# An antibody Fv against antibiotic biosynthesis monooxygenase

The surface this antibody covers is mostly helical, with a strand along one edge. It runs from a charged, polar patch through small and nonpolar side chains to an exposed tryptophan. The target is an antibiotic biosynthesis monooxygenase from Pseudomonadota, and the sequence may represent one domain.

Target: MLTLIAYLHAKPEKREALEQILRSLVEPTRLEPDCIDYHFHRSVDDPNLFMFYENWRSRESLDQHLAMPHLANFWEHRLDYLESDVDLQFFEMQSALPVSA

Starting Fv: VH: DVQLQESGPSLVKPSQTLSLTCSVTGDSVTKTIWSWIRKFPGNRLEYMGYVNPQGYARYNPSLKSRISITRDTSKNQYYLDLNSVTTEDTATYYCANLIKGYWGQGTLVTVSA VL: DIVLTQSPATLSVTPGNSVSLSCRASQSVYTELHWYQQKSHESPRLLIKYVSERASGIPSRFRGRGRGTRFRLSINSVETEDFGMYFCQQNFFGRYTFGGGTKLEIK

The predicted pose of the binder on its target:
Amino acid sequence: MLTLIAYLHAKPEKREALEQILRSLVEPTRLEPDCIDYHFHRSVDDPNLFMFYENWRSRESLDQHLAMPHLANFWEHRLDYLESDVDLQFFEMQSALPVSA
Amino acid sequence: DVQLQESGPSLVKPSQTLSLTCSVTGDSVTKTIWSWIRKFPGNRLEYMGYVNPQGYARYNPSLKSRISITRDTSKNQYYLDLNSVTTEDTATYYCANLIKGYWGQGTLVTVSA
Amino acid sequence: DIVLTQSPATLSVTPGNSVSLSCRASQSVYTELHWYQQKSHESPRLLIKYVSERASGIPSRFRGRGRGTRFRLSINSVETEDFGMYFCQQNFFGRYTFGGGTKLEIK
């Protein structure tokens, strides 16, 4: 299992357009069979900062997700929306998942 | 074991369409990204494009006006069509899964009058 | 497109010596960088995936390192079977490209 944390810092004048694009990714991504978690966040302190928290079955499944046309197309045009480039951080979970009832 | 096998003509005339088939055994054309790559004389590799698990294709921009990659899920095959070929399209063509590292044996296609 | 520049174009080595091959990306590809070997009349073979993870069956003398825009493939104690072409490849956000290759040849 692979965890990805992605930080996106919008240009102030592009914030609303970027948020719409990023929000539109959530439902289609959650339908991908290898997506475990896909959560879109906005910073409580900086209205121009967004974050994705993602868990994927494998590195290979994340690569397939990132090659989807709308993801890849966004990536090619991302700097039109961003104050600085995307910060991607990859993690491997070291604790067990919680046991549910 | 996964096996990929290219098939199609070895000689194509200029201005015609180059059409190749990749037959996949041991894995599914619907489960991952499946690619076409070619190697020119002089050992340069060029990535041509892919079809993904949802059936969408994406192409190298330099080929975008001439290339089509499709699949047939019932036969577990995927295809390359390259239109309006010239002698510059002479190359060894490979089908491949770059994520898992599977390659076909390659097929040399010569474009000449 | 992300351009991968490999150097040197040709590397001559006596078997038993060690070498390092370079791959530089025109922009960050994070860890989405892979290495292939291609010997004469063979299909490319995956050596290293995700910068440093050896593919199945690849000897430990092959080691990869790097991050972002600068990557290296090291071959410790080159064997005669190692001569051939080496390519780096990236697939960041579905835009696949190959480097121009390094030819490893006997000195």
């Amino acid at each position: 299992m692979l965890t990805l944390i992605a930080y996106l810092h919008a240009k102030p004048e592009k914030r609303e357009a970027l948020e719409q694009i990023l929000r539109s990714l959530v439902e289609p991504t959650r339908l991908e069979p290898d997506c475990i978690d896909y959560h879109f966040h906005r910073s409580v302190d900086d209205p121009n900062l967004f974050m994705f928290y993602e868990n994927w079955r494998s590195r290979e499944s994340l690569d397939q997700h990132l090659a989807m046309p709308h993801l890849a197309n966004f990536w090619e045009h991302r700097l039109d929306y961003l104050e600085s480039d995307v910060d991607l951080q990859f993690f491997e979970m070291q604790s067990a998942l919680p046991v549910s009832a | 074991d996964v096996q990929l096998q290219e098939s199609g003509p070895s000689l194509v005339k200029p201005s015609q369409t180059l059409s190749l088939t990749c037959s996949v055994t041991g894995d599914s054309v619907t489960k991952t990204i499946w690619s076409w790559i070619r190697k020119f004389p002089g050992n340069r590799l060029e990535y041509m494009g892919y079809v993904n698990p949802q059936g969408y294709a994406r192409y190298n921009p330099s080929l975008k006006s001439r290339i089509s990659i499709t699949r047939d899920t019932s036969k577990n095959q995927y295809y390359l069509d390259l239109n309006s070929v010239t002698t510059e399209d002479t190359a060894t063509y490979y089908c491949a899964n770059l994520i898992k590292g599977y390659w076909g044996q390659g097929t040399l296609v010569t474009v000449s009058a | 497109d992300i351009v991968l520049t490999q150097s040197p174009a040709t590397l001559s080595v006596t078997p038993g010596n060690s070498v390092s091959l370079s791959c530089r990306a025109s922009q960050s590809v994070y860890t989405e960088l892979h290495w292939y070997q291609q010997k004469s009349h063979e299909s490319p073979r995956l050596l290293i995936k995700y910068v440093s993870e050896r593919a199945s069956g690849i000897p430990s003398r092959f080691r990869g390192r790097g991050r972002g825009t600068r990557f290296r493939l090291s071959i410790n104690s080159v064997e005669t079977e190692d001569f051939g072409m080496y390519f780096c490849q990236q697939n960041f956000f579905g835009r696949y490209t190959f480097g121009g290759g390094t030819k490893l040849e006997i000195k």

All structures and effects on binding come from computation, not experiment. Antibody residues are marked HC (heavy chain) or LC (light chain) and numbered sequentially along each chain; unmarked residues belong to the target. Each mutant is compared with the parent, the best design so far.

## 1. CDR-H2 and CDR-L2

HC R58→F replaces an arginine that touches A72 and forms a salt bridge with E76. LC Y50→N replaces a tyrosine that rests against R59 and D63, hydrogen-bonding to the latter. The pair is predicted to be severely damaging. No reliable pose emerges, so either loss could be responsible.

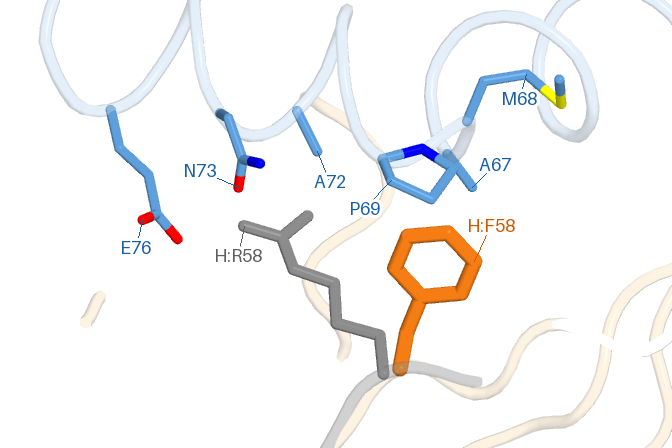
HC R58→F overlaid on the parent's pose near A72 and E76, with the old side chain gray, the new one orange and target residues blue. Only one of the repeated predictions is pictured each time, with dashes for its possible hydrogen bonds; the discussion ignores those that don't recur across predictions.

## 2. CDR-H1 and CDR-L2

HC T32→H alters a hydrogen-bond partner of Q64, and LC Y50→R replaces the ring beside R59 and D63. Computed binding goes down sharply, leaving the pose uncertain. Arginine might pair with D63, but would plausibly be repelled by R59; the bulkier histidine may also contribute.

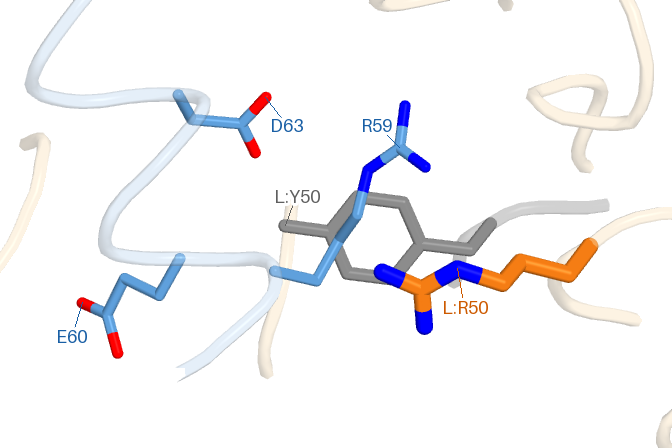
LC Y50→R beside R59, E60 and D63.

## 3. CDR-L2 and CDR-L3

LC Y50→H, at R59 and D63, accompanies LC F93→S, which removes a ring lying against L66, L71 and W75. Computed binding goes down. Histidine preserves the tyrosine's contacts, whereas serine reaches only W75. Despite new contacts elsewhere, lost nonpolar packing is the likelier cause.

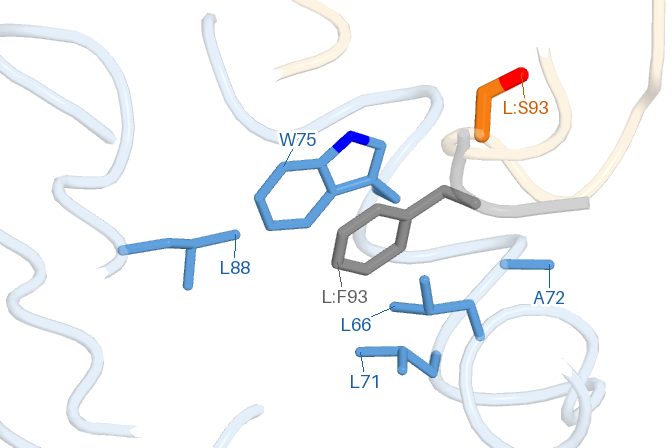
LC F93→S among L66, L71, W75 and L88.

## 4. CDR-H1 and CDR-L3

HC I33→V shortens a side chain touching Q64, and LC F92→L replaces a ring against W75 and L88. Together they are predicted to be tolerated, and the parent stays. Valine only grazes A67, while leucine retains W75. LC F93 picks up L88, perhaps compensating.

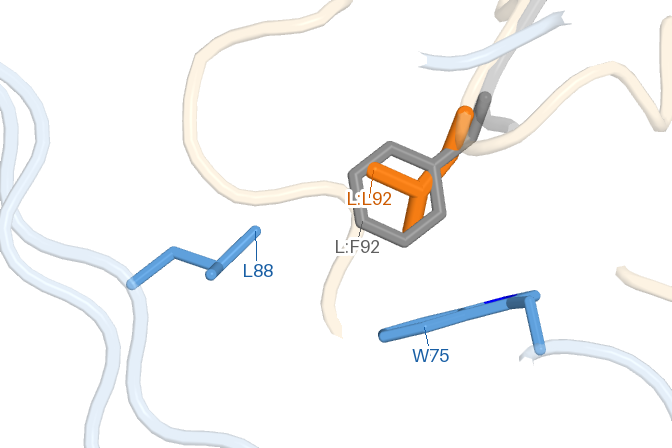
LC F92→L near W75 and L88.

## 5. CDR-H1 and CDR-L1

HC K31→S affects a residue that brushes Q64. LC E32→Q neutralizes a glutamate that pairs with R59 but lies close to the similarly charged D63. Computed binding goes up, and this mutant becomes the parent.

Glutamine hydrogen-bonds to both R59 and D63, and LC Y30 gains a bond to the L88 backbone. An amide both donates and accepts hydrogen bonds, so it can serve opposite charges. Relief of repulsion is a plausible explanation, though the serine, still marginal to Q64, is not tested separately.

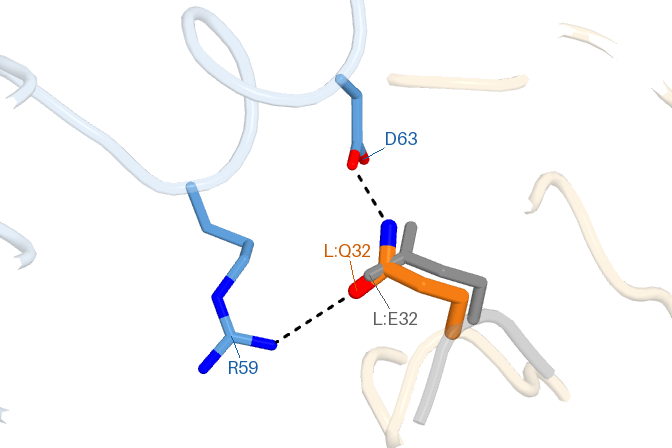
LC E32→Q beside R59 and D63.

## 6. CDR-H2 and CDR-H3

HC Y50→D replaces a hydrogen-bond donor to the A67 backbone, and HC I99→V trims a side chain against E60. The combination is predicted to be damaging. Valine keeps E60, but aspartate makes no lasting contact, and HC R58 leaves A72 and E76 for A67. Losing both polar links probably explains the cost.

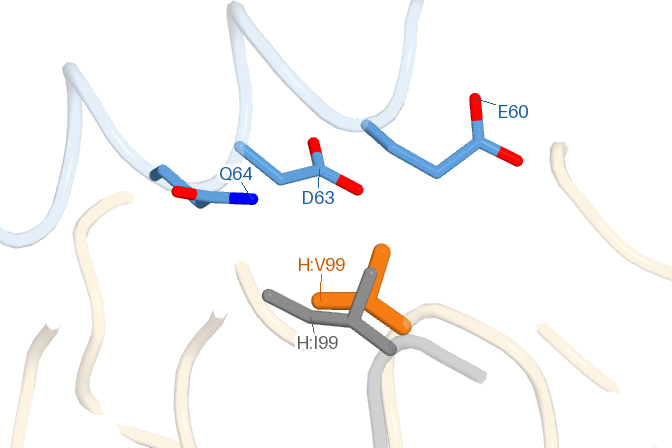
HC I99→V near E60, D63 and Q64.

## 7. CDR-H2, CDR-L1 and CDR-L3

HC R58→I and LC R95→Y remove both salt bridges to E76. LC Y30→W replaces a tyrosine that contacts L88 and F90 and bonds to the V86 and L88 backbone. Computed binding goes down. Isoleucine loses touch with the target, the new tyrosine scarcely reaches E76, and tryptophan keeps only F90. Both the charge pairing and the backbone bonds may matter.

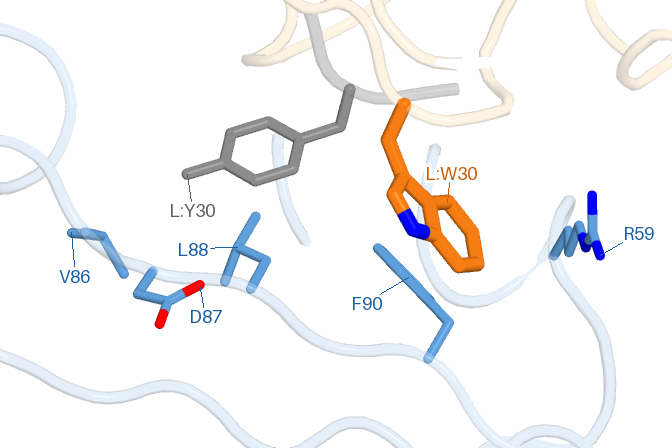
LC Y30→W beside V86, L88 and F90.

## 8. CDR-H2 and CDR-L3

HC R58→N shortens and neutralizes the partner of A72 and E76, while LC G94→I adds bulk where glycine skims L66 and A67. This mutant is predicted to be damaging. Isoleucine gains packing against A67 and A72, but asparagine has no stable partner. The packing may not repay the lost salt bridge, or replacing glycine may strain the loop.

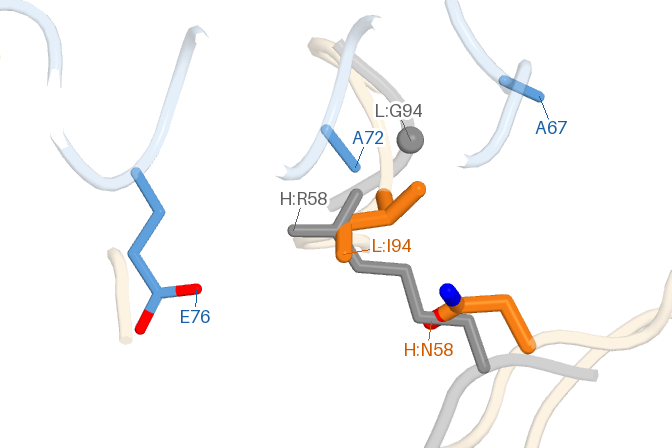
LC G94→I and HC R58→N near A67, A72 and E76.

## 9. CDR-H1 and CDR-L2

HC I33→E introduces charge at a contact with Q64, and LC Y50→I replaces the tyrosine at R59 and D63. Computed binding goes down steeply. No dependable pose results. Isoleucine cannot hydrogen-bond to D63, and glutamate adds acid near an already acidic helix, so both are suspect.

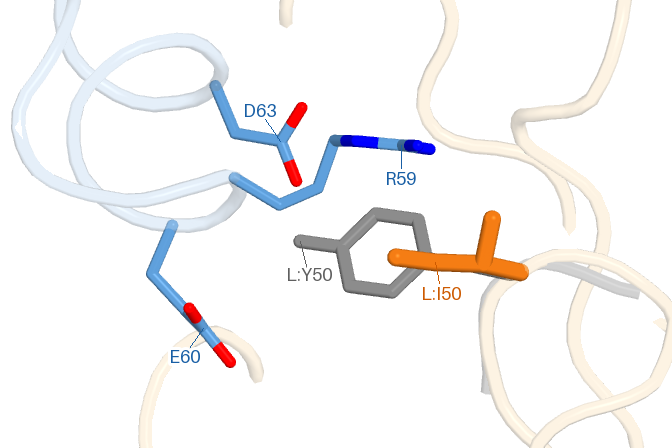
LC Y50→I overlaid on the parent's pose near R59, E60 and D63.

## 10. CDR-H1 and CDR-L1

HC S31→L enlarges a residue at the fringe of Q64, and LC Q27→E alters a hydrogen-bond partner of R78. Computed binding holds level, so neither is kept. Leucine bonds to Q64 through its own backbone, while HC T32 loses its bond there. Glutamate hardly reaches R78: opposite charges do not guarantee a salt bridge.

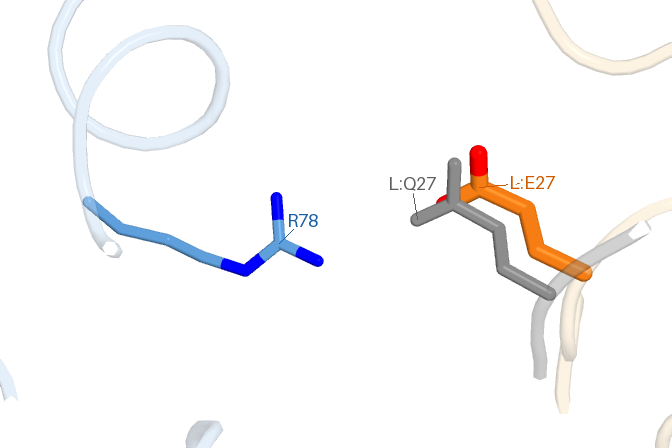
LC Q27→E near R78.

## 11. CDR-H2 and CDR-L3

HC N52→D changes a residue loosely adjoining A67, M68 and P69, and LC F92→L again replaces the ring at W75 and L88. The pair is predicted to be advantageous and is carried forward.

Aspartate and neighboring HC P53 now contact M68. Leucine keeps W75, which LC Y30 also reaches while giving up F90 and its L88 backbone bond. The leucine appeared in the neutral mutant 4, hinting at a role for aspartate, but the parent and accompanying change differ.

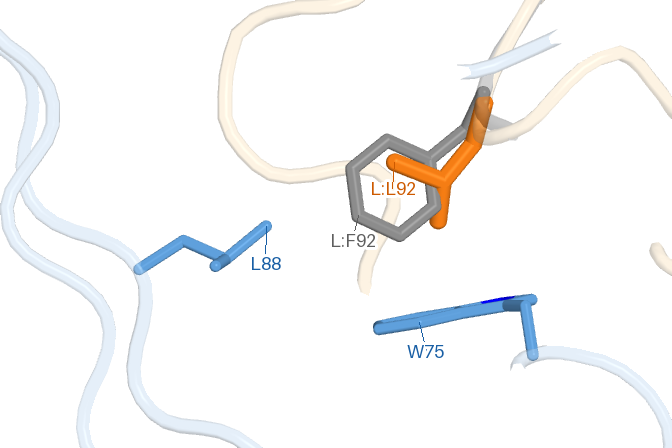
LC F92→L beside W75 and L88.

## 12. CDR-H1 and CDR-L2

HC I33→T modifies a light contact with Q64 and A67, alongside LC Y50→H at R59 and D63. The result is predicted to be tolerated, and the parent is retained. Threonine hydrogen-bonds to Q64, although HC P53 loses M68 and LC N91 loses its bond to D63. Histidine again reproduces the tyrosine's contacts, which supports blaming serine in mutant 3.

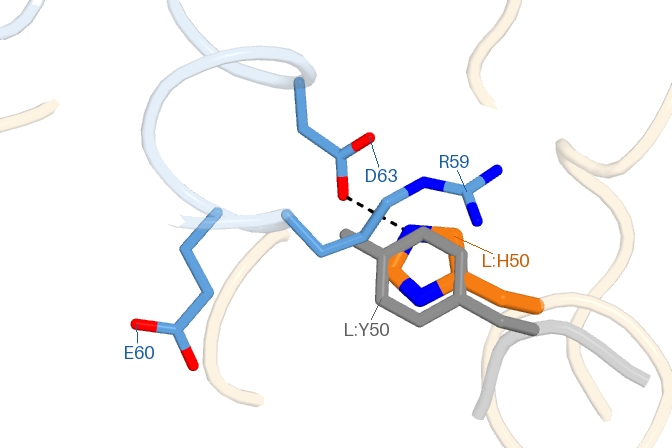
LC Y50→H beside R59, E60 and D63.

## 13. LC framework, CDR-L2 and CDR-L3

LC K49→T removes a salt bridge to E60, and LC Y50→F removes the hydroxyl bonded to D63. LC F93→H puts a polar ring among L66, L71, W75 and L88. The trio is predicted to be highly damaging. With no trustworthy pose, the cost cannot be divided among these three disturbed contacts.

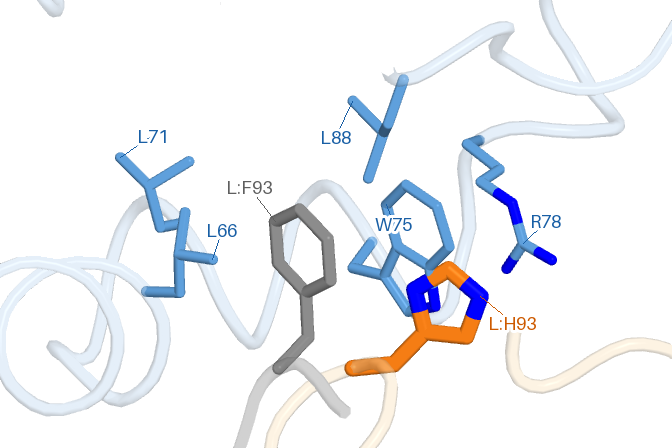
LC F93→H overlaid on the parent's pose among L66, L71, W75 and L88.

## 14. CDR-L1

LC Y30→N replaces a tyrosine that contacts W75 and L88 and bonds to the V86 backbone. LC T31→K replaces a hydrogen-bond partner of R59. Computed binding goes down drastically, and the pose becomes unreliable. Asparagine probably lacks the tyrosine's reach, while lysine would bring positive charge close to R59.

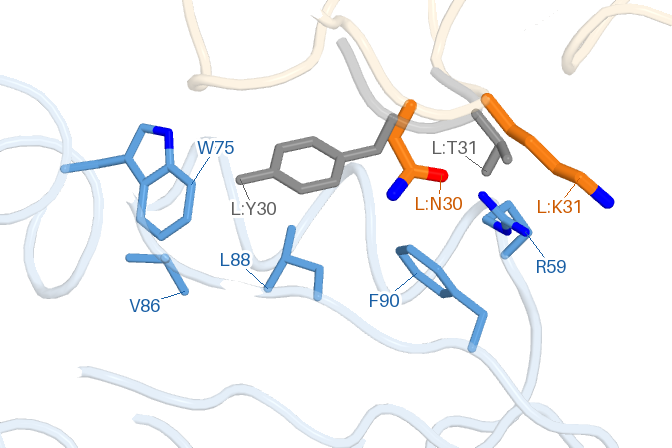
LC Y30→N and LC T31→K near R59, W75, V86 and L88.

## 15. CDR-H1, CDR-H2 and CDR-L2

HC T32→S removes a methyl group from a hydrogen-bond partner of Q64. HC Q54→K and LC V51→A change residues with no persistent target contact. Computed binding goes up, and all three enter the parent. Serine keeps the Q64 bond, the other two remain out of contact, and LC F93 loses L71. These contacts do not explain the gain.

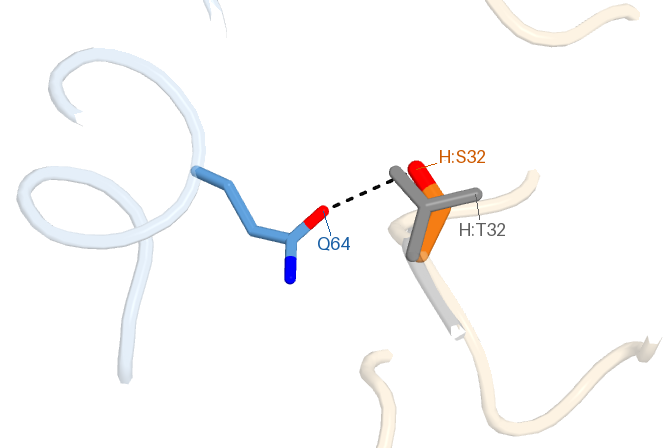
HC T32→S beside Q64.

## 16. CDR-H3 and CDR-L3

HC G101→P alters a residue that makes no regular target contact, and LC Y96→F one that just reaches A67. Computed binding is essentially unchanged, and the parent stands. Neither new residue engages the target, and HC Y56 loses P69, suggesting that these peripheral contacts contribute little.

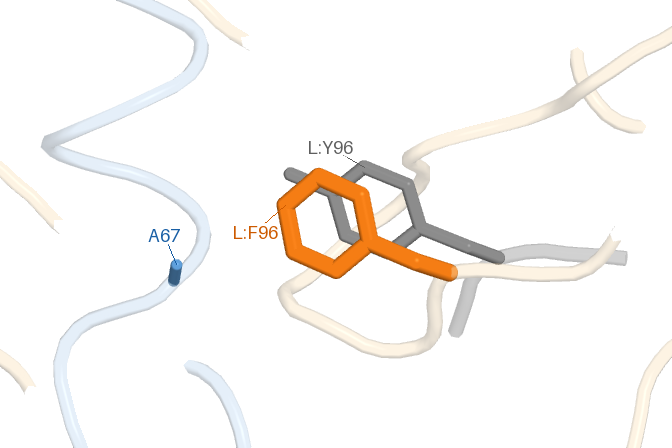
LC Y96→F near A67.

## 17. CDR-H1 and CDR-L2

HC S31→G and HC I33→V shrink residues that respectively skim and press against Q64. LC Y50→F alters the tyrosine at R59 and D63. Computed binding goes down markedly.

Both HC residues contact the target only faintly. Phenylalanine lies against R59, E60 and D63 but makes no hydrogen bond. Since the valine was tolerated in mutant 4, the missing hydroxyl is the leading suspect, though glycine could also loosen CDR-H1.

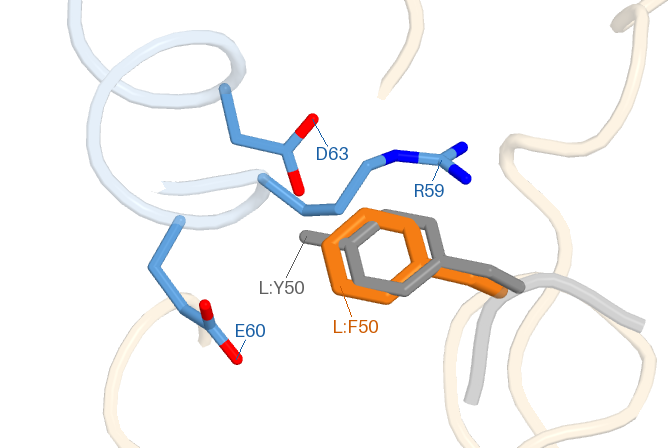
LC Y50→F beside R59, E60 and D63.

## What this target wants from a binder

The best design is mutant 15, carrying HC K31→S, T32→S, N52→D and Q54→K with LC E32→Q, V51→A and F92→L. Its predicted binding is far better than that of the starting Fv, with moderate confidence in the modelled interface.

Final Fv: VH: DVQLQESGPSLVKPSQTLSLTCSVTGDSVTSSIWSWIRKFPGNRLEYMGYVDPKGYARYNPSLKSRISITRDTSKNQYYLDLNSVTTEDTATYYCANLIKGYWGQGTLVTVSA VL: DIVLTQSPATLSVTPGNSVSLSCRASQSVYTQLHWYQQKSHESPRLLIKYASERASGIPSRFRGRGRGTRFRLSINSVETEDFGMYFCQQNLFGRYTFGGGTKLEIK

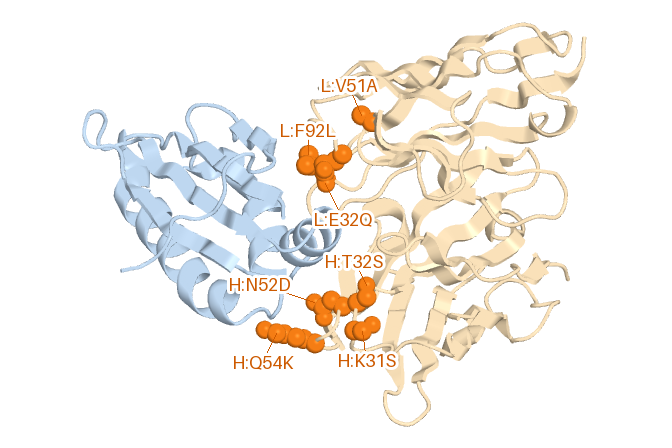
The final complex, with the target pale blue, the binder pale orange and side chains that differ from the start as orange spheres.

At R59 and D63, the predictions favor neutral hydrogen-bonding partners: threonine at LC 31, glutamine at LC 32, and a ring that donates a hydrogen bond, tyrosine or histidine, at LC 50. Positive charge suits the flanking glutamates, with LC K49 at E60 and HC R58 and LC R95 at E76.

The nonpolar patch around L66, W75 and L88 favors phenylalanine at LC 93 and accepts leucine at LC 92. Tyrosines at LC 30 and HC 50 reach the backbone of V86 and A67, respectively, and a small hydroxyl side chain at HC 32 serves Q64.

The predictions argue against acid beside D63, added positive charge beside R59, polar replacements for LC F93, and loss of the salt bridges or the LC 50 hydrogen bond. Because every mutant combines changes, each of these preferences remains an inference.